# Nanobody swaps against UPF0102 protein A2083_08555

The target was UPF0102 protein A2083_08555, from unclassified Gemmatimonadota.

Target sequence: MLKSDPSTWTDPRHRAGVAAERLAAELLRREGYEVLEHRYRFHRHDVDLVARRGATVVFVEVKVRTGTAYGGAAQAITPRKRLELTRAASAWLQRHGRPEDGARFDVIAVDADRVEWLQSAFRPGWR

Starting nanobody, numbered sequentially along the chain: QVQLQESGGGLVQPGGSLRLSCAASGTISNNLSMGWYRQAPGKERELVASIFNGVLKFYAESVEGRFTISRDNVKNTLYLQMNSLKPEDTAMYYCRDNLRGSWGQGTQVTVSS

All structures and binding effects here were computed, not measured, so read them as predictions.

1. Given S33T/V55N, predicted binding dropped sharply, and the starting nanobody remained the template, the best design so far. Its Ser33 had rested against target Gly125, and its Val55 against target Gln94. The swaps added a methyl group at one site and made the other polar, but the variant could not be placed reliably on the target, leaving the cause unclear.

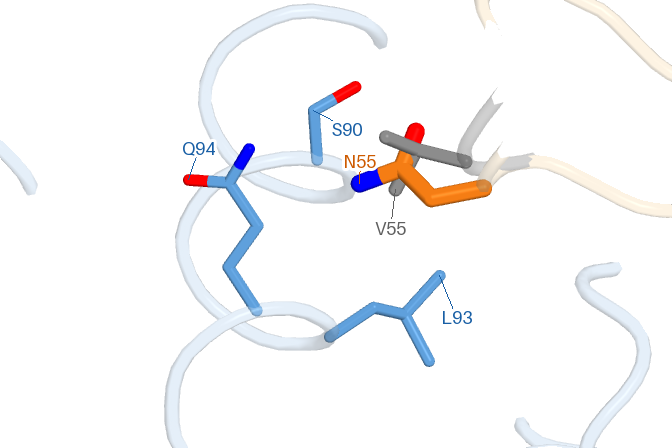
V55N near target Ser90, Leu93 and Gln94, with the old side chain in gray, the new one in orange and target residues in blue. The close-ups each come from a single predicted structure, whose polar contacts are dashed; some don't hold up in repeat predictions, and the text doesn't count them.

2. When S50E was applied, binding was predicted to go up greatly, and the variant became the template. Binder Ser50 had touched target Trp126, whereas Glu50 formed a salt bridge with target Arg123. Pairing a negative carboxylate with that positive side chain plausibly drove the gain, even though binder Ser33 lost contact with target Gly125.

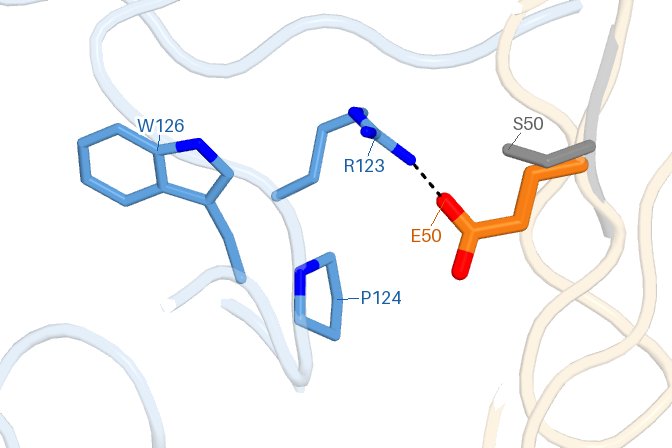
S50E with target Arg123, Pro124 and Trp126.

3. The computed result for E50D/L56G/F58Y was much weaker binding, so the template stayed. The swaps shortened the acid paired with target Arg123, removed the leucine side chain lying against target Ala89 and Ser90, and added a hydroxyl to a ring nestled among target Ala103, Phe105, Arg123 and Pro124. Any could have hurt, and no dependable complex emerged to distinguish them.

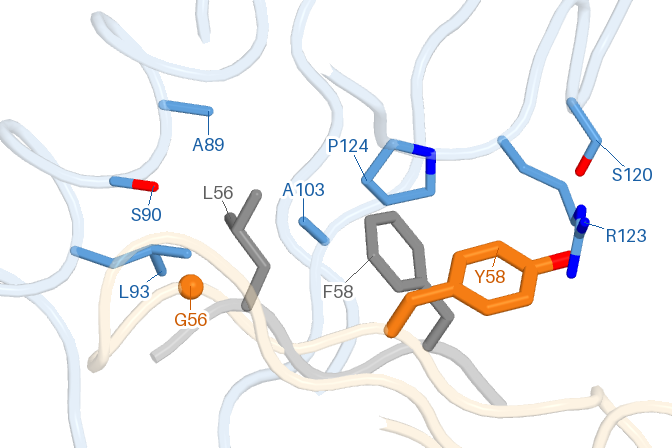
F58Y and L56G with target Ala89, Ser90, Ala103, Arg123 and Pro124.

4. For F52I/L56S/Y59H, the affinity prediction pointed steeply down, and the swaps were discarded. In the template, Phe52 had met target Thr86 and Pro124, Leu56 had leaned on the target helix, and Tyr59 had touched target Gly102. Losing a ring at 52 and a hydrophobic side chain at 56 may have loosened the packing, though the variant's placement was too uncertain to tell.

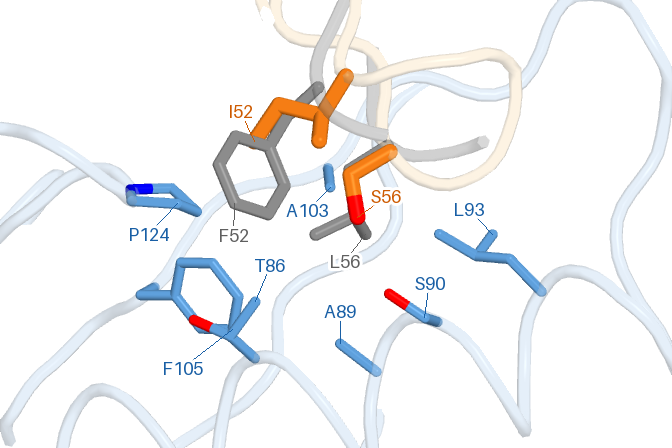
L56S and F52I overlaid on the earlier design's pose, near target Thr86, Ala89, Ser90 and Pro124.

5. Modelled binding, given K57Y/Y59R, fell a long way, and the template was kept. Binder Lys57 had hydrogen-bonded to the backbone of target Pro99 and shared a backbone-to-backbone bond with target Ala103, while binder Tyr59 lay against target Gly102. Backbone pairing can survive a side-chain swap in principle, but no trustworthy arrangement showed whether it did here.

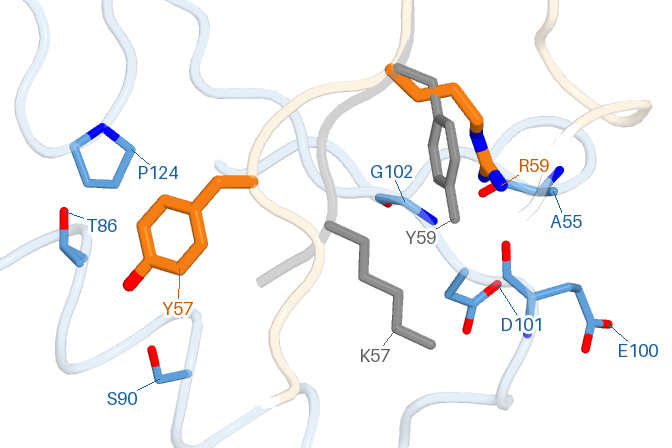
K57Y and Y59R overlaid on the earlier design's pose, near target Glu100, Asp101 and Gly102.

6. With F52Y/F58V applied, predicted binding went up, and both swaps entered the template. Binder Tyr52 kept target Thr86 and exchanged Pro124 for Ser90 and Trp126. The binder's smaller Val58 held target Ala103 and Pro124 but released Phe105 and Arg123. Binder Tyr37 gained a hydrogen bond to target Arg123, while binder Ser33 and Glu50 picked up target Trp126 and Pro124, respectively. The interface appeared to resettle, and neither swap alone could be credited.

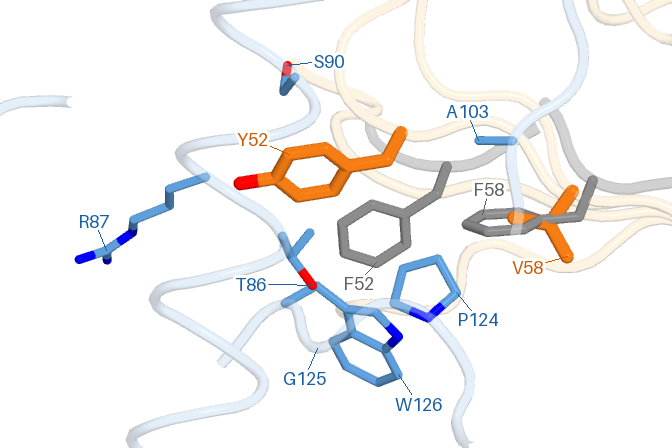
F52Y and F58V with target Thr86, Ser90, Ala103, Pro124 and Trp126.

7. Calculation for Y52M/L56Q/R100Y gave far weaker binding, leaving the template unchanged. Binder Leu56 had by now occupied a largely nonpolar patch of target Ala89, Ser90, Leu93, Ala103 and Phe105, where glutamine's amide would probably be costly to bury. However, the binder also lost its Tyr52 ring and Arg100, which had no consistent target partner, and the new contacts could not be established.

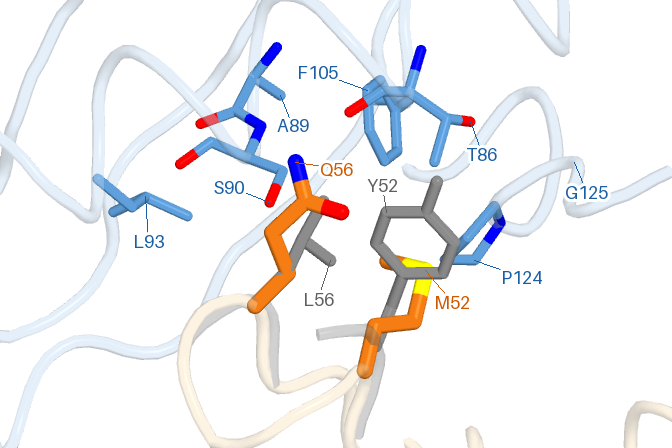
L56Q and Y52M overlaid on the earlier design's pose, near target Thr86, Ala89, Leu93 and Phe105.

8. For S33G/L56D/L99I, expected affinity was heavily down, and the template stood. Binder Ser33 and Leu99 had both touched target Trp126. With no credible bound structure, the likeliest suspect was binder Asp56, since a charge pays dearly for leaving water to enter a nonpolar patch. The accompanying swaps could also have contributed.

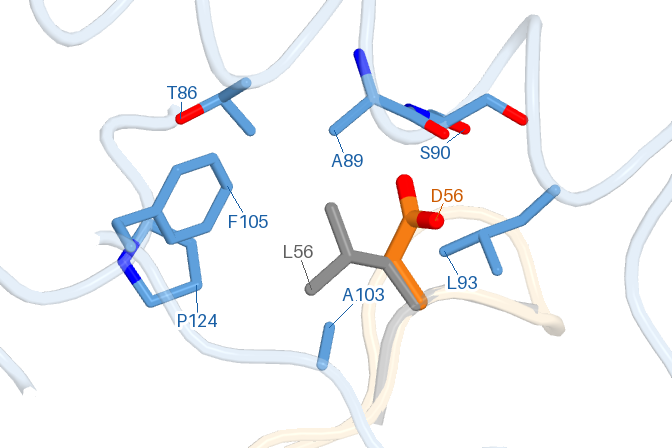
L56D overlaid on the earlier design's pose, near target Ala89, Leu93, Ala103 and Phe105.

9. Given S33D/E50D, predicted binding dropped steeply, and neither swap was kept. Binder Asp33 still touched target Trp126, and binder Asp50 still bridged to target Arg123, though it met Trp126 instead of Pro124. At target Ser90, binder Asn53 traded its hydrogen bond for simple packing and binder Leu56 lost contact. A salt bridge alone was evidently insufficient: the shorter acid may have shifted the fit, or the added charge at 33 may have been unwelcome.

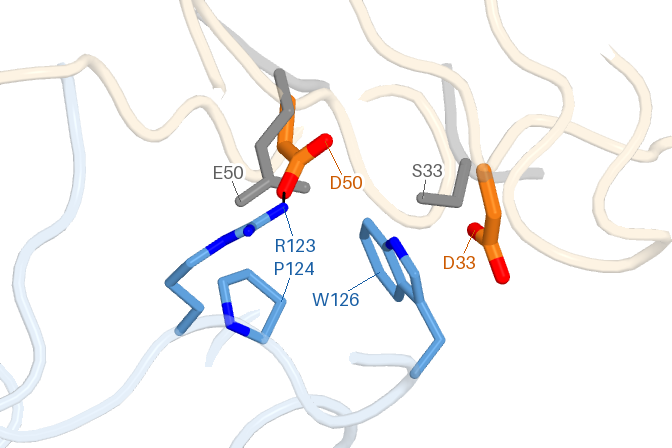
E50D and S33D with target Arg123, Pro124 and Trp126.

10. When K57S/V58Y/L99E was applied, computed binding went far down, so the template held. The swaps shortened the lysine that had bonded to target Pro99, put a large ring where valine had fitted against target Ala103 and Pro124, and replaced a leucine beside target Trp126 with an acid. The modelled complex was too doubtful to separate these effects.

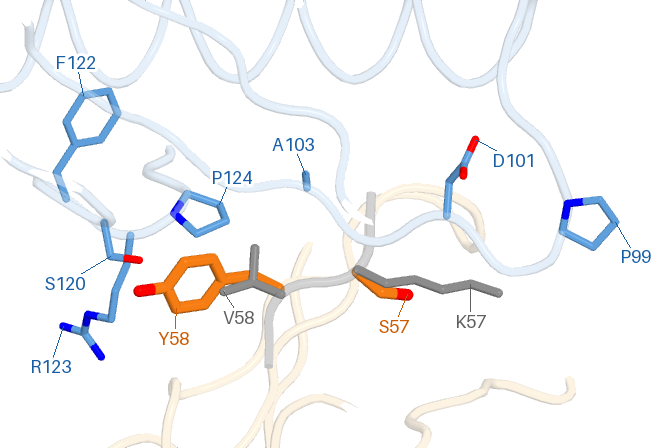
V58Y and K57S with target Pro99, Ala103, Arg123 and Pro124.

11. The computation for V55L/L56P returned much weaker binding, and the template was retained. Binder Val55 had lain along the target helix at Ser90, Leu93 and Gln94, next to binder Leu56. Proline restricts the backbone and lacks leucine's reach, so it may have distorted this stretch of the binder's CDR2 loop, but no reliable geometry confirmed that or cleared V55L.

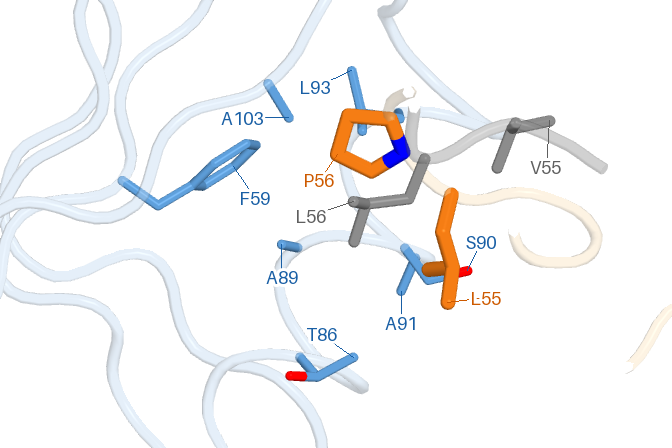
L56P and V55L overlaid on the earlier design's pose, near target Ala89, Ser90 and Leu93.

12. For L32P/E50S/Y52F, the affinity forecast was about flat, and the template was not replaced. Binder Ser50 made no lasting contact, and target Arg123 lost the salt bridge along with its contacts to binder Tyr37 and Leu47. Meanwhile, binder Pro32 reached target Trp126, unlike the leucine before it, and binder Phe52 kept Trp126 while exchanging target Thr86 and Ser90 for Pro124. Nonpolar packing may therefore have offset the lost polar bonds.

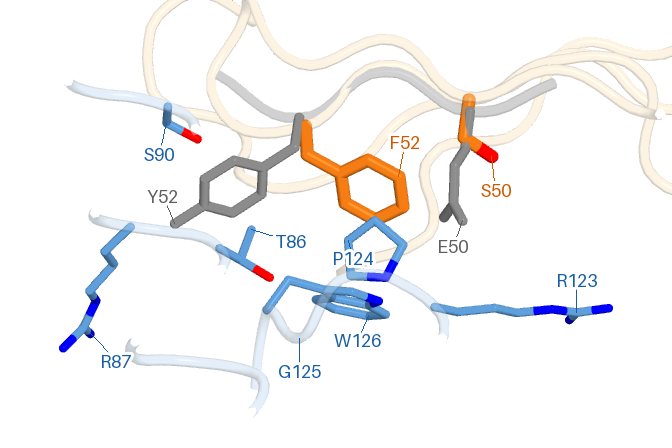
Y52F and E50S with target Thr86, Ser90, Arg123, Pro124 and Trp126.

13. Predicted binding, given Y52W/V58H/N98E, rose, and this variant became the template. Binder Trp52 spread across target Thr86, Pro124 and Gly125, leaving Ser90 and Trp126. Binder His58 kept target Pro124 and exchanged Ala103 for Arg123. Binder Glu98 only grazed target Arg123 and Trp126, whereas the asparagine had packed against Trp126. Binder Leu56 also shifted from target Ser90 to Thr86. The broad indole ring offered a plausible explanation, although this step isolated no swap.

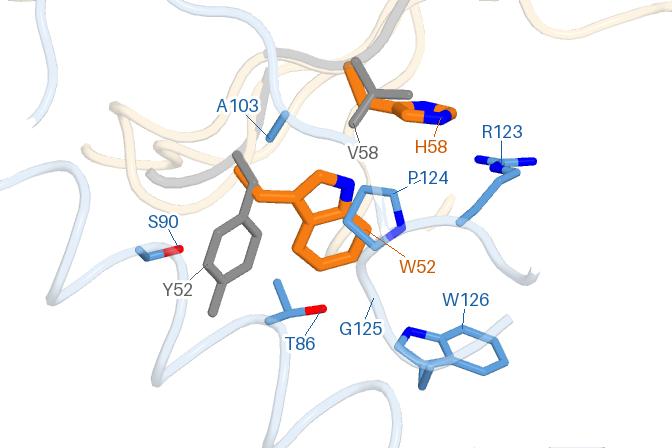
Y52W and V58H with target Thr86, Ala103, Arg123, Pro124 and Gly125.

14. With W52T/V55Y applied, binding was predicted to go down greatly, and the template stayed. Binder Thr52 merely brushed target Pro124, and binder Tyr55 met target Gln94 instead of Ser90 and Leu93. Binder Tyr37 and Leu47 also let go of target Arg123. Threonine probably could not cover the indole's footprint, while added bulk at 55 may have displaced the loop.

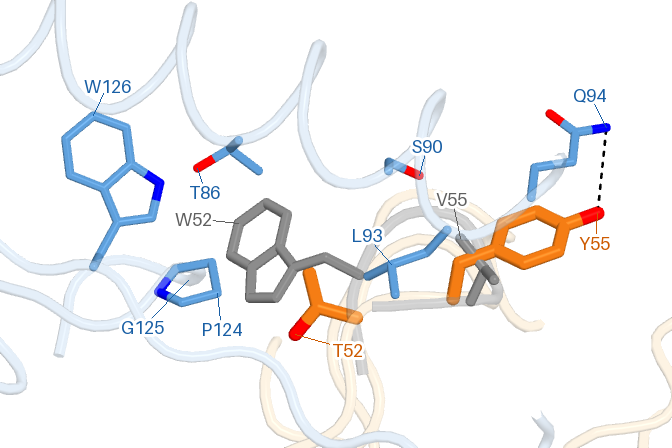
W52T and V55Y with target Thr86, Ser90, Leu93, Gln94 and Pro124.

15. Computed binding for L56I was far weaker, so the template kept leucine. Binder Ile56 touched much the same patch, losing target Ala103 and gaining Ser90, but binder Asn53 lost its hydrogen bond and packing with that serine. New packing by binder Tyr59 and Glu64 did not compensate. Isoleucine matches leucine in size but branches nearer the backbone, suggesting that shape mattered here as well as hydrophobicity.

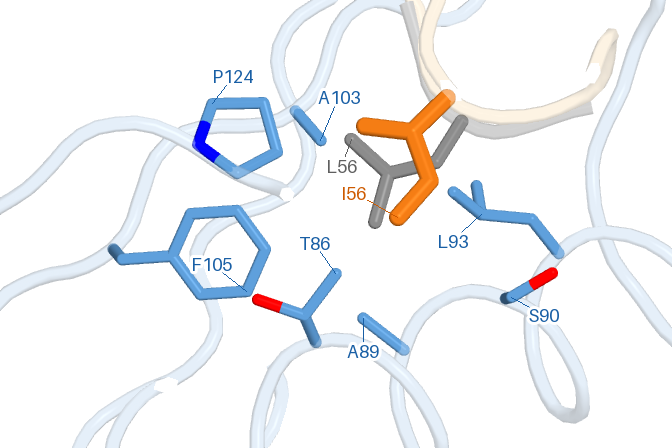
L56I with target Ala89, Ser90, Leu93, Ala103 and Phe105.

16. For L56F, predicted affinity was sharply down, and the template was unchanged. Binder Leu56 had fitted between the target helix and target Ala103, Phe105 and Pro124, whereas the variant found no convincing placement. Phenylalanine is also hydrophobic, so its larger, rigid ring probably did not suit the space.

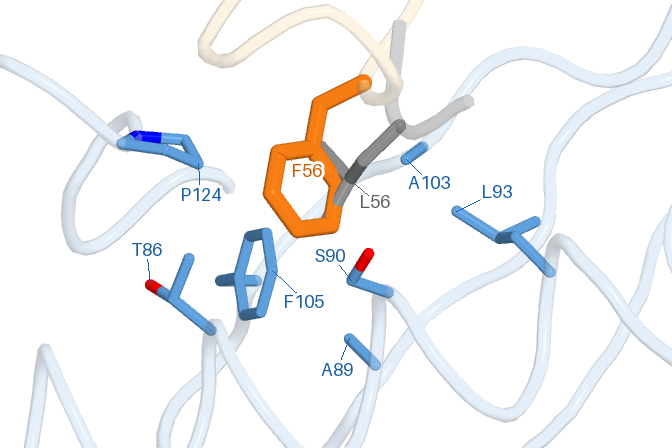
L56F with target Thr86, Ala89, Leu93, Ala103, Phe105 and Pro124.

17. Given N30S/W52Y, modelled binding fell steeply, and the template stood. Binder position 30 had no stable target contact before or after, which pointed toward position 52 without proving it responsible. Binder Tyr52 kept target Pro124 and Gly125, but both it and binder Leu56 lost target Thr86, and binder Asn53 parted from target Ser90. Tyrosine had served in an earlier template, so its value seemingly depended on its neighbours.

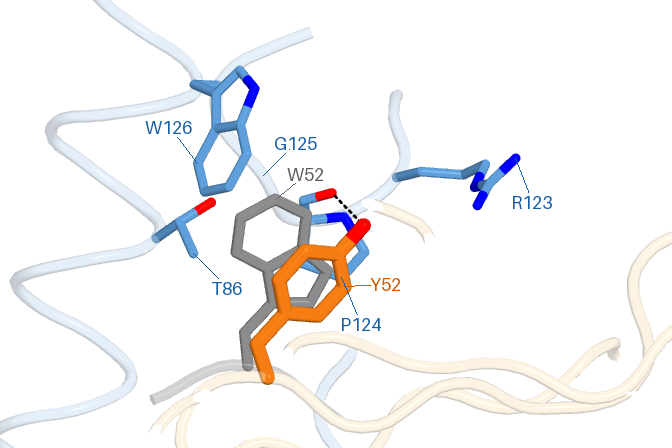
W52Y with target Thr86, Pro124 and Gly125.

18. When E50Y/V55L/K57I was applied, expected binding went far down, and the swaps were dropped. They removed the charge paired with target Arg123, enlarged the side chain against target Ser90 and Leu93, and replaced the lysine bonded to target Pro99. Without a dependable model of the complex, the loss could not be apportioned.

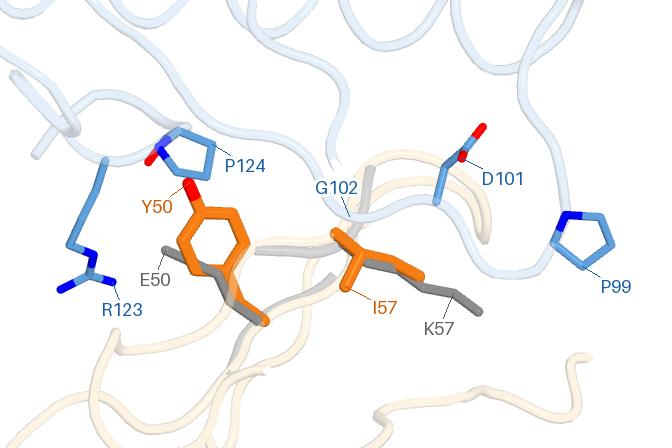
E50Y and K57I overlaid on the earlier design's pose, near target Pro99, Arg123 and Pro124.

The best design overall came from step 13. It differed from the start by S50E/F52W/F58H/N98E, had a confidently modelled interface, and was predicted to bind far better.

Final sequence: QVQLQESGGGLVQPGGSLRLSCAASGTISNNLSMGWYRQAPGKERELVAEIWNGVLKHYAESVEGRFTISRDNVKNTLYLQMNSLKPEDTAMYYCRDELRGSWGQGTQVTVSS

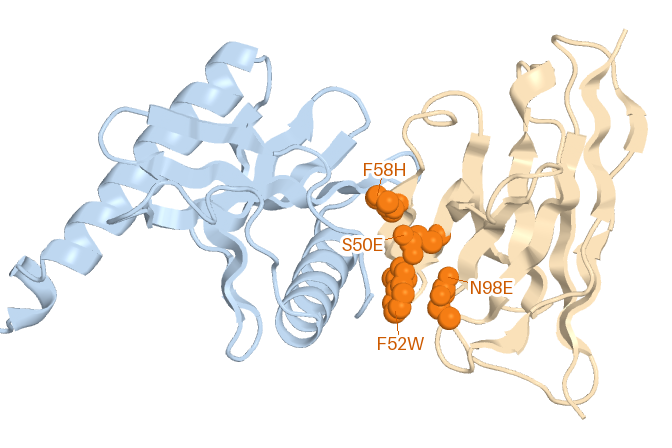
The whole final complex, with the target in pale blue, the binder in pale orange and side chains that differ from the start as orange spheres.

Against this target, the predictions favored a binder whose CDR2 spanned the target's helix at Thr86 to Leu93, its strand at Ala103 and Phe105, and its loop around Arg123. The clearest preference was for leucine at binder position 56, in the mostly nonpolar patch between them. Glutamate was favored at binder position 50, joining the binder's framework residues Tyr37 and Leu47 around target Arg123, although one variant broke even without it. Binder position 52 did best with an aromatic ring, in the final setting tryptophan across target Thr86, Pro124 and Gly125.

Around that core, the favored binder kept Asn53 hydrogen-bonded to target Ser90, Val55 against the target helix, Lys57 bonded to the target backbone at Pro99 and Ala103, and Glu64 bonded to target Thr56. Valine and histidine at binder position 58 each accompanied gains, but neither was tested alone. Binder Arg96 sat near the like-charged target Arg127, a possible liability that went unexplored.

The predictions argued against replacing binder Leu56, even with isoleucine or phenylalanine. More tentatively, because these swaps came only in combinations, they disfavored a nonaromatic residue at binder position 52, aspartate or tyrosine at 50, tyrosine at 58, and changes to the binder's Ser33, Val55, Lys57, Tyr59 or Leu99.